# Side-chain recognition of a Desulfobulbaceae cytoplasmic protein by a minibinder

The target was a cytoplasmic protein from Desulfobulbaceae.

Target sequence: MNMAPEHLEIEYPCLWQYRLIGEDEDRLRAALAECVDPARCTIGRGHVSTGGHYLSLVVDLTVDSEEERLRLYQRLAAHPHIRMVL

Starting binder sequence: RDILEKFQQAAENLKKKNILYFISEEEFEDLIDLIKQESKDYKGEEKELVKNFISLIKKLFKEYKQ

Folding the sequences together gives this model.
Amino acid sequence: MNMAPEHLEIEYPCLWQYRLIGEDEDRLRAALAECVDPARCTIGRGHVSTGGHYLSLVVDLTVDSEEERLRLYQRLAAHPHIRMVL
Amino acid sequence: RDILEKFQQAAENLKKKNILYFISEEEFEDLIDLIKQESKDYKGEEKELVKNFISLIKKLFKEYKQ
């Protein structure tokens, strides 16, 4: 008889994705580097708004715990050059 | 997965930064466009959360303009 898994929550480490929205790609990349070591991240361009005022960066990295995931979110979202984190 | 958390945090951060107060209508519409592009594959509850978020920030922007 198998034993049912006791996990009812996200298992860590896990690959997580943040989408950073801002006005300037170079400033978004610099802001990311102020918050986390870029060597830990896979970074790609997302979308550009139709009017060209905003763009997104797609940032994937492995996070080791829920605490790290939430702390990084808060740091990114508080940065002046990151207008929004999705 | 954590879509509700994302939008709750985004709303709080927009309030803190007053970004909607300082941007033009053109810039705001462009921001909405980008949010829609970023969320185009959302379904079900996630789609409703995005819709509600967009409605909220549109209401906030209109209040700042009036």
């Amino acid at each position: 008889m198998n034993m049912a898994p006791e996990h009812l929550e996200i298992e860590y480490p896990c690959l997580w994705q943040y989408r950073l929205i801002g006005e300037d790609e170079d400033r978004l990349r610099a802001a990311l580097a102020e918050c986390v070591d870029p060597a830990r991240c896979t970074i790609g361009r997302g979308h550009v708004s139709t009017g060209g005022h905003y763009l997104s960066l797609v940032v994937d990295l492995t996070v080791d715990s829920e605490e790290e995931r939430l702390r990084l979110y808060q740091r990114l979202a508080a940065h002046p050059h990151i207008r929004m984190v999705l | 997965r954590d879509i509700l958390e994302k939008f709750q945090q985004a709303a709080e951060n927009l309030k803190k930064k007053n970004i909607l107060y300082f941007i033009s209508e053109e810039e705001f519409e462009d921001l909405i466009d980008l949010i829609k592009q970023e969320s185009k594959d959302y379904k079900g509850e996630e789609k409703e959360l995005v819709k509600n978020f967009i409605s909220l920030i549109k209401k906030l922007f209109k209040e700042y303009k009036q």

All structures and outcomes described here were computed rather than measured.

## 1. Asp30→Ser

With Asp30→Ser, the binder was predicted to bind far less tightly. In binder helix 2, Asp30 had hydrogen-bonded to target Ser49 and His53 and to the loop backbone from Thr50 to His53. Serine merely touched target His53 and Tyr54, probably because one short hydroxyl cannot replace a carboxylate that accepts several hydrogen bonds. The starting design remained the parent sequence, which only a predicted improvement could displace.

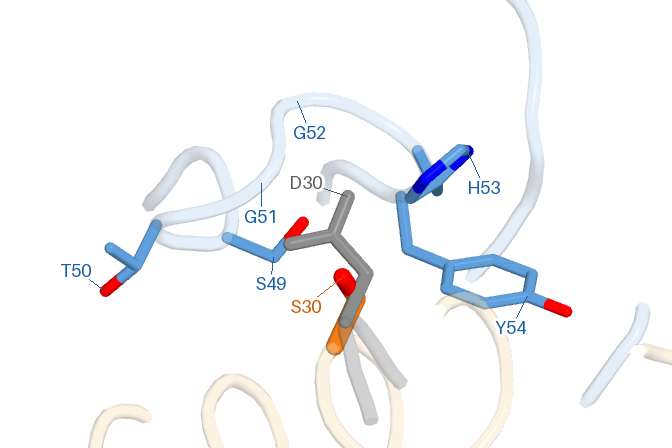
Asp30→Ser beside target Ser49 to Tyr54, with the old side chain gray, the new one orange and target residues blue. Throughout, dashed lines are the polar contacts of just the one model drawn; a bond that most other predictions lack is treated as absent in the text.

## 2. Ile19→Leu

The Ile19→Leu mutant looked about equal to the parent sequence in the predictions. From this binder loop position, both isomers rested against target Arg83, so moving the branch point reached no new partner.

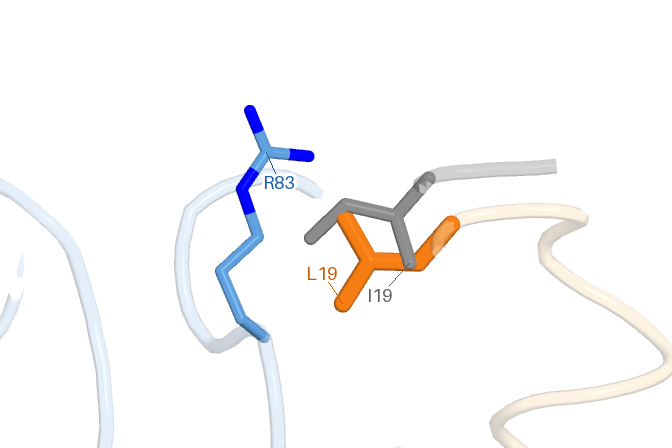
Ile19→Leu beside target Arg83.

## 3. Glu27→Val + Asp30→Leu + Glu38→Ser

For Glu27→Val + Asp30→Leu + Glu38→Ser, predicted binding deteriorated sharply. The variant could not be placed reliably on the target, leaving its contacts unknown. In helix 2 of the parent sequence, Glu27 touched target His53, Asp30 held the surrounding loop, and Glu38 formed a salt bridge with target Arg19. Losing Asp30 may have been sufficient, given variant 1.

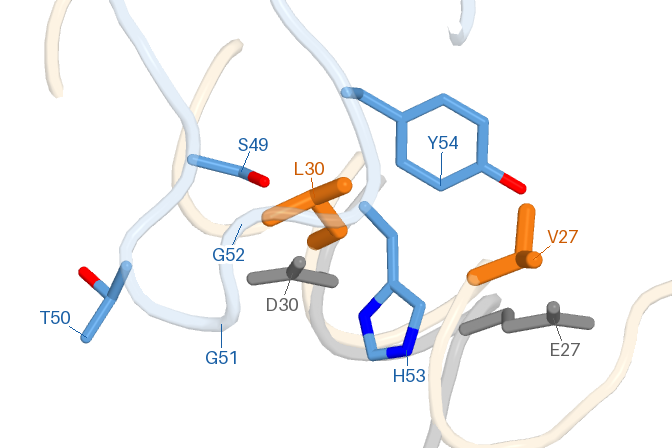
Asp30→Leu and Glu27→Val, superimposed on the parent sequence's pose, beside target Ser49 to Tyr54.

## 4. Ile19→Phe

Once Ile19→Phe was made, predicted recognition of the target improved. Phenylalanine kept the contact with target Arg83 and also reached target Tyr54. Its broad aromatic ring plausibly spanned a gap that neither isoleucine nor leucine could bridge. This variant became the parent sequence.

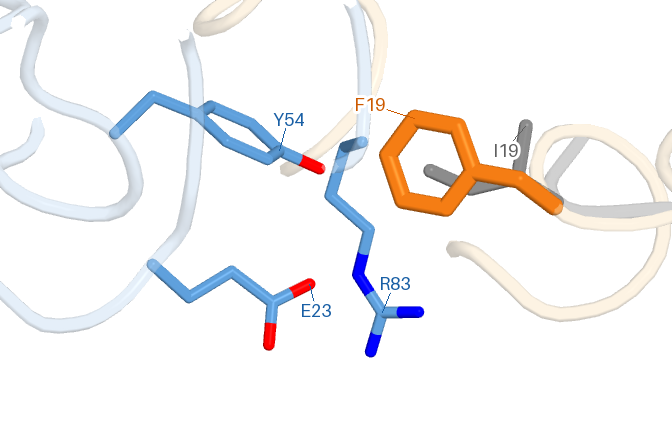
Ile19→Phe beside target Glu23, Tyr54 and Arg83.

## 5. Lys17→Gln + Glu27→Lys + Leu34→Phe

When Lys17→Gln + Glu27→Lys + Leu34→Phe was introduced, modelled binding declined. In binder helix 1, Lys17 had hydrogen-bonded to the backbone of target Ala77, His79 and Ile82; glutamine bonded to target Arg83 instead. Lys27 still touched target His53, and Phe34 added target Ser56 to leucine's partners. Carbonyls at a helix end suit an ammonium group, making Lys17 a plausible, though unisolated, source of the loss.

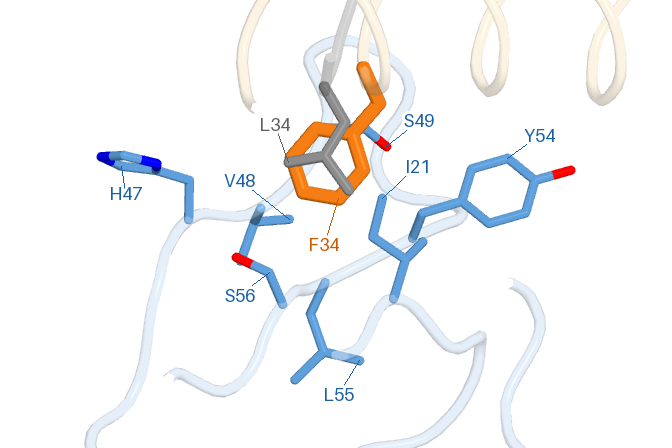
Leu34→Phe among target Ile21, His47, Tyr54 and Ser56.

## 6. Glu45→Lys

The Glu45→Lys variant roughly matched the parent sequence in computed affinity. Neither side chain at this helix 3 position made a lasting target contact, which probably explains why charge reversal was tolerated.

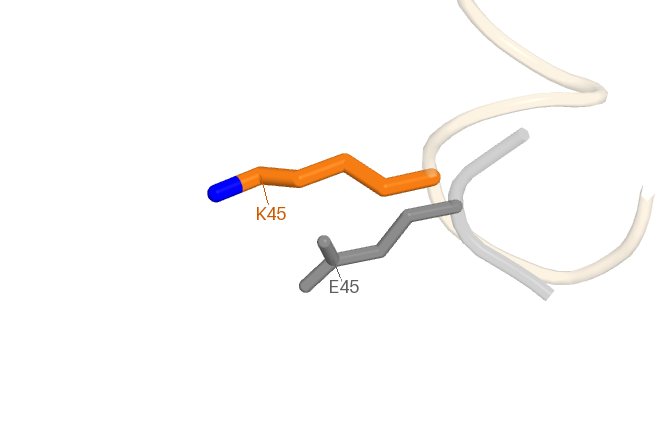
Glu45→Lys, with no target residue near enough to be drawn.

## 7. Ala10→Ser + Leu34→Thr + Gln37→Phe

With Ala10→Ser + Leu34→Thr + Gln37→Phe, the binder was expected to bind much less tightly. Leu34 had nestled among target Ile21, His47, Val48, Ser49, Tyr54 and Leu55; the smaller, polar threonine retained only Ile21 and Tyr54. Phe37 lost glutamine's hydrogen bond to the target Val48 backbone, Ser10 in helix 1 met target Met84, and the binder shifted. An underfilled site at position 34 probably contributed.

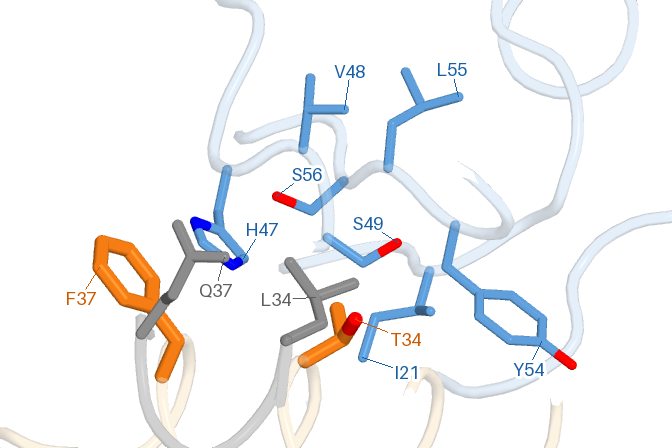
Leu34→Thr and Gln37→Phe beside target Ile21, His47, Val48 and Tyr54.

## 8. Glu5→Ile + Asn13→Leu + Leu14→Tyr

The Glu5→Ile + Asn13→Leu + Leu14→Tyr mutant was a predicted step backward. Along helix 1, Ile5 exchanged a salt bridge with target Arg69 for contact with target Ile10 and Trp16, and Leu13 lost a hydrogen bond to target Tyr73. Tyr14 gained one to the target Val85 backbone, but binder Lys17 released target His79 and Ile82. The new contacts apparently did not repay the polar ones surrendered.

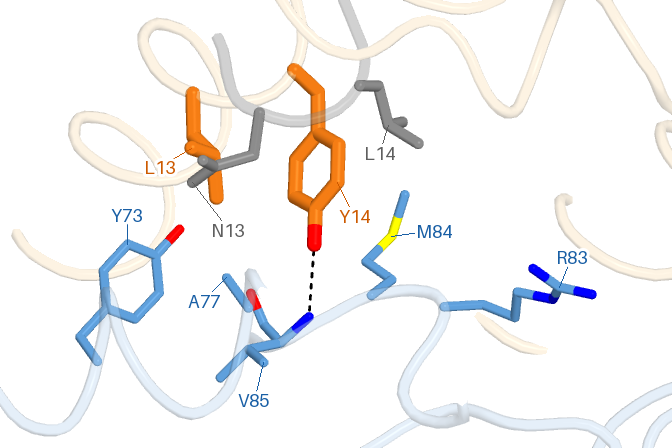
Asn13→Leu and Leu14→Tyr beside target Tyr73, Ala77, Met84 and Val85.

## 9. Phe19→Tyr + Leu34→Met + Phe53→Ile

For Phe19→Tyr + Leu34→Met + Phe53→Ile, computed binding deteriorated. Tyr19 added hydrogen bonds to target Glu23 and Tyr54, and Met34 kept leucine's partners. However, Ile53 in helix 3 no longer reached target Met84, and helix 1 lost polar contacts, including the salt bridge to target Arg69. These losses may have outweighed the gains, although no single mutation could be blamed.

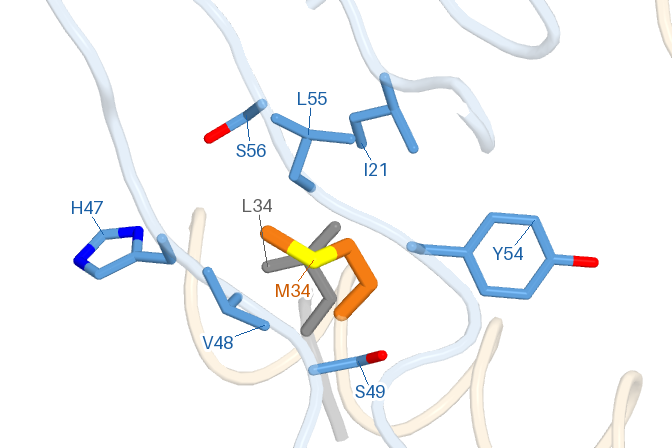
Leu34→Met among target Ile21, His47, Tyr54 and Leu55.

## 10. Ala10→Trp + Phe19→Ile + Asp33→Asn

Once Ala10→Trp + Phe19→Ile + Asp33→Asn was made, predicted recognition deteriorated greatly. Tryptophan engaged target Tyr73, Met84, Val85 and Leu86, which alanine had only grazed, but binder Lys6 and Phe7 lost contact with target Leu86, suggesting crowding. Ile19 gave up target Tyr54, while Asn33 in helix 2 lost aspartate's hydrogen bonds to target Thr50. Each change could have contributed.

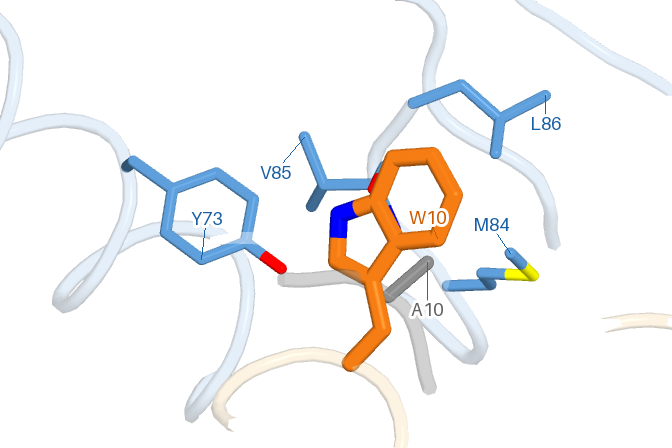
Ala10→Trp beside target Tyr73, Met84, Val85 and Leu86.

## 11. Arg1→Ser + Asp2→Ile + Glu38→Asp

When Arg1→Ser + Asp2→Ile + Glu38→Asp was introduced, modelled binding improved greatly. At the start of helix 1, Asp2 had scarcely reached target Trp16, whereas isoleucine lay against both Trp16 and target Leu8. Ser1 brushed that leucine, where arginine had made no lasting contact.

Asp38 preserved the salt bridge to target Arg19 and hydrogen bonds to target His47 and Ser56, while its packing moved from His47 to Arg19. Covering a hydrophobic patch and holding a polar network with a less flexible side chain may both have helped, but neither was tested alone. All three mutations entered the parent sequence.

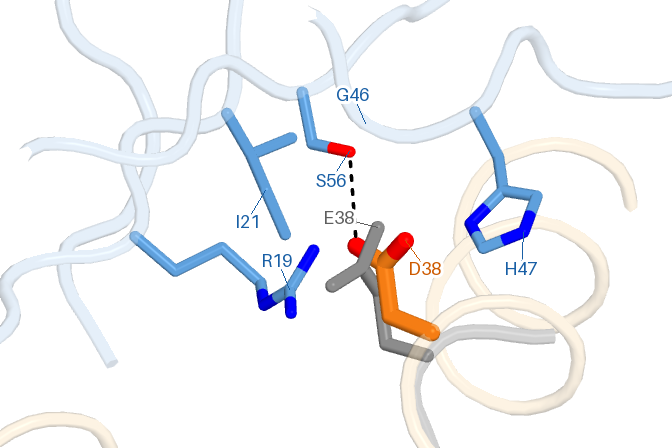
Glu38→Asp beside target Arg19, His47 and Ser56.

## 12. Lys6→Leu

The Lys6→Leu variant had lower computed affinity than the parent sequence. From helix 1, lysine had lain along target Trp16 and Leu86 and hydrogen-bonded to the target Gln17 backbone. Leucine only grazed target Tyr73, and binder Glu5 lost its salt bridge. The site seemed to need a long hydrocarbon stem with a polar tip.

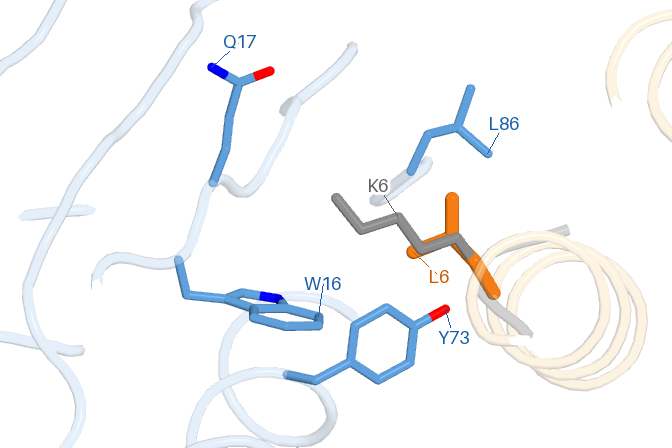
Lys6→Leu beside target Trp16, Gln17, Tyr73 and Leu86.

## 13. Gln37→Lys + Lys40→Ser + Asp41→Phe

With Gln37→Lys + Lys40→Ser + Asp41→Phe, the binder was predicted to bind about as tightly. Lys37 kept glutamine's contacts with target His47 and Val48 and added a hydrogen bond to target Thr50, perhaps offset by binder Glu27 leaving target Tyr54. In the following binder loop, Ser40 lost only a marginal contact with target His47, and position 41 remained unengaged.

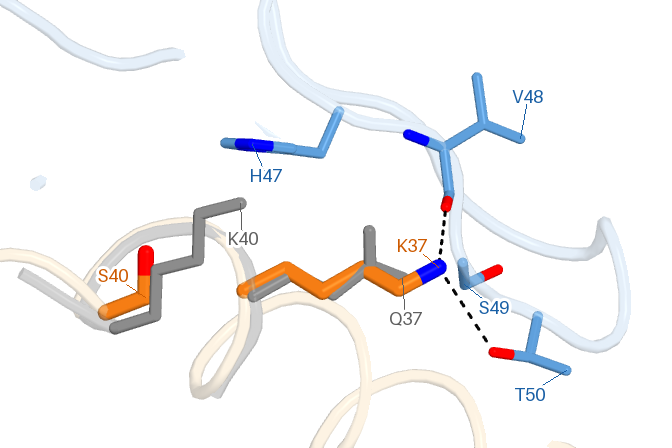
Gln37→Lys and Lys40→Ser beside target His47 to Thr50.

## 14. Glu27→Phe + Asp30→Ala + Ile35→Val

The Glu27→Phe + Asp30→Ala + Ile35→Val mutant looked like a large step backward in the predictions. Ala30 lost every hydrogen bond to the target loop, Phe27 traded target His53 for Arg83, and the shorter Val35 lost target Met84. The binder shifted, and helix 1 also shed contacts. The missing Asp30 carboxylate was again a likely cause.

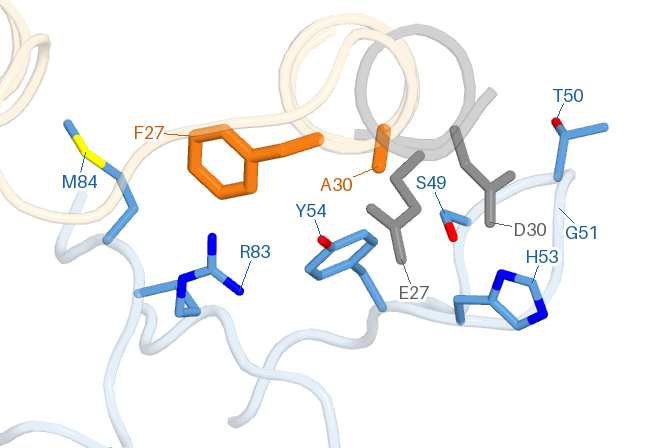
Asp30→Ala and Glu27→Phe beside target Ser49, His53, Tyr54 and Arg83.

## 15. Phe19→Met + Asp30→Thr + Leu34→Phe

For Phe19→Met + Asp30→Thr + Leu34→Phe, predicted binding fell steeply. Like serine, Thr30 touched target His53 and Tyr54 without hydrogen-bonding to the loop, and Met19 lost target Tyr54. Phe34 again reached target Ser56, but the extra packing apparently could not compensate.

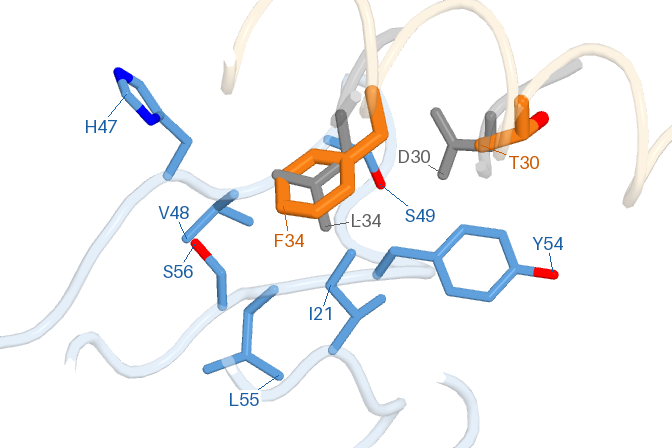
Leu34→Phe and Asp30→Thr beside target Ile21, Ser49, Tyr54 and Ser56.

## 16. Asp41→Phe

Once Asp41→Phe was made alone, predicted recognition continued essentially unaltered. Neither residue at this binder loop position held a target contact, so the added hydrophobic surface presumably had nothing to cover.

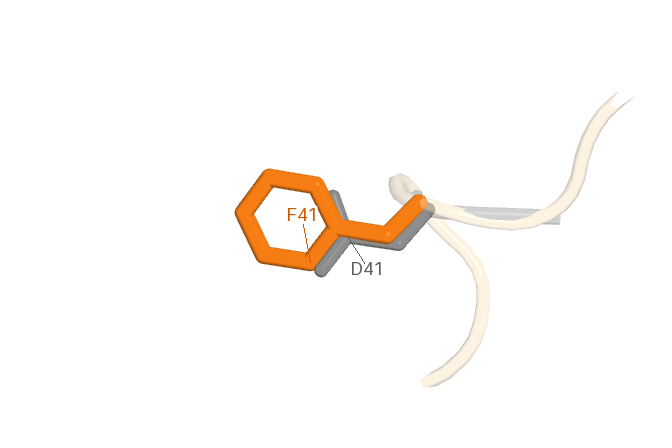
Asp41→Phe, with no target residue close enough to appear.

## 17. Leu14→Val + Gln37→Lys + Lys65→His

When Leu14→Val + Gln37→Lys + Lys65→His was introduced, modelled binding held steady. Val14 only skimmed target Met84, which leucine had pressed against, and binder Leu31 lost that contact too. Lys37 again bonded to target Thr50, possibly compensating. Position 65 in helix 3 stayed out of the interface.

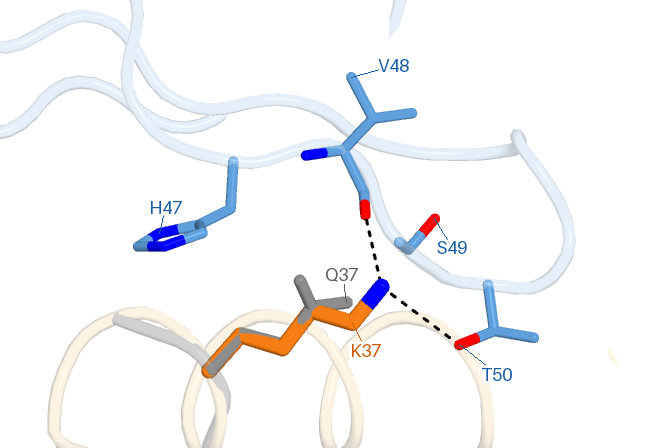
Gln37→Lys beside target His47 to Thr50.

## 18. Gln9→Leu + Gln37→Lys + Asp41→Phe

The Gln9→Leu + Gln37→Lys + Asp41→Phe variant approximately matched the parent sequence in computed affinity. In helix 1, Leu9 preserved both the packing against target Tyr73 and the hydrogen bond to it, which came from the binder's backbone and needed no polar side chain. Lys37 gained target Thr50 as binder Glu27 lost target Tyr54, and Phe41 found no partner.

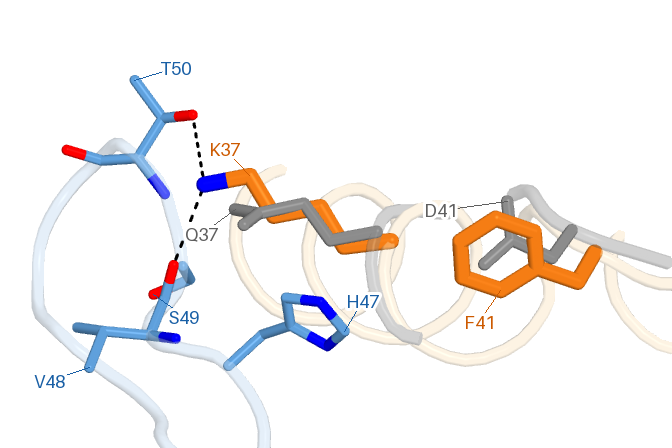
Gln37→Lys and Asp41→Phe with target His47 to Thr50.

## What the target wants from a binder

The best design was variant 11, which carried Arg1→Ser + Asp2→Ile + Ile19→Phe + Glu38→Asp. It had a confidently modelled interface and was predicted to bind far better than the starting design.

Final binder sequence: SIILEKFQQAAENLKKKNFLYFISEEEFEDLIDLIKQDSKDYKGEEKELVKNFISLIKKLFKEYKQ

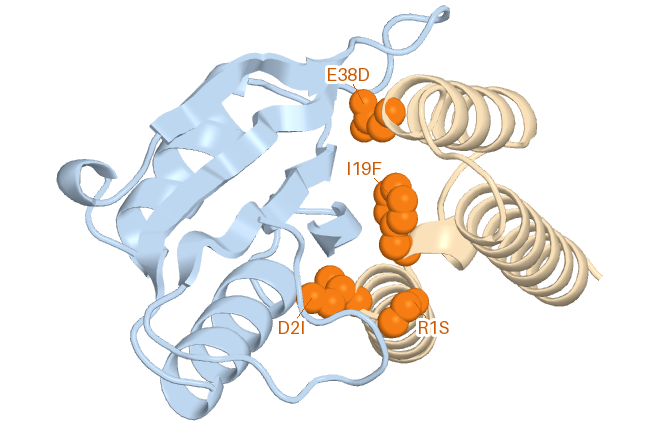
The final complex, with the target pale blue, the binder pale orange and side chains that differ from the start as orange spheres.

The predictions most clearly favored aspartate at binder position 30, hydrogen-bonded to the target loop from Ser49 to His53; every variant lacking it fared far worse. Single mutations also supported lysine at 6, reaching the target Gln17 backbone, and phenylalanine at 19, bridging target Tyr54 and Arg83.

Combined mutations suggested, less firmly, a hydrophobic residue at 2 against target Leu8 and Trp16, a short carboxylate at 38 beside target Arg19, and leucine at 34 near target Ile21. They also favored keeping the polar contacts of binder Glu5, Lys17 and Asp33, and the packing of binder Ile35 and Phe53 against target Met84.

The predictions tolerated, without rewarding, leucine at binder position 9, valine at 14, lysine at 37 and the mutations tried at 40, 41, 45 and 65. They disfavored variants that put bulk at position 10, shrank position 34, or removed a charged group hydrogen-bonded to the target's backbone.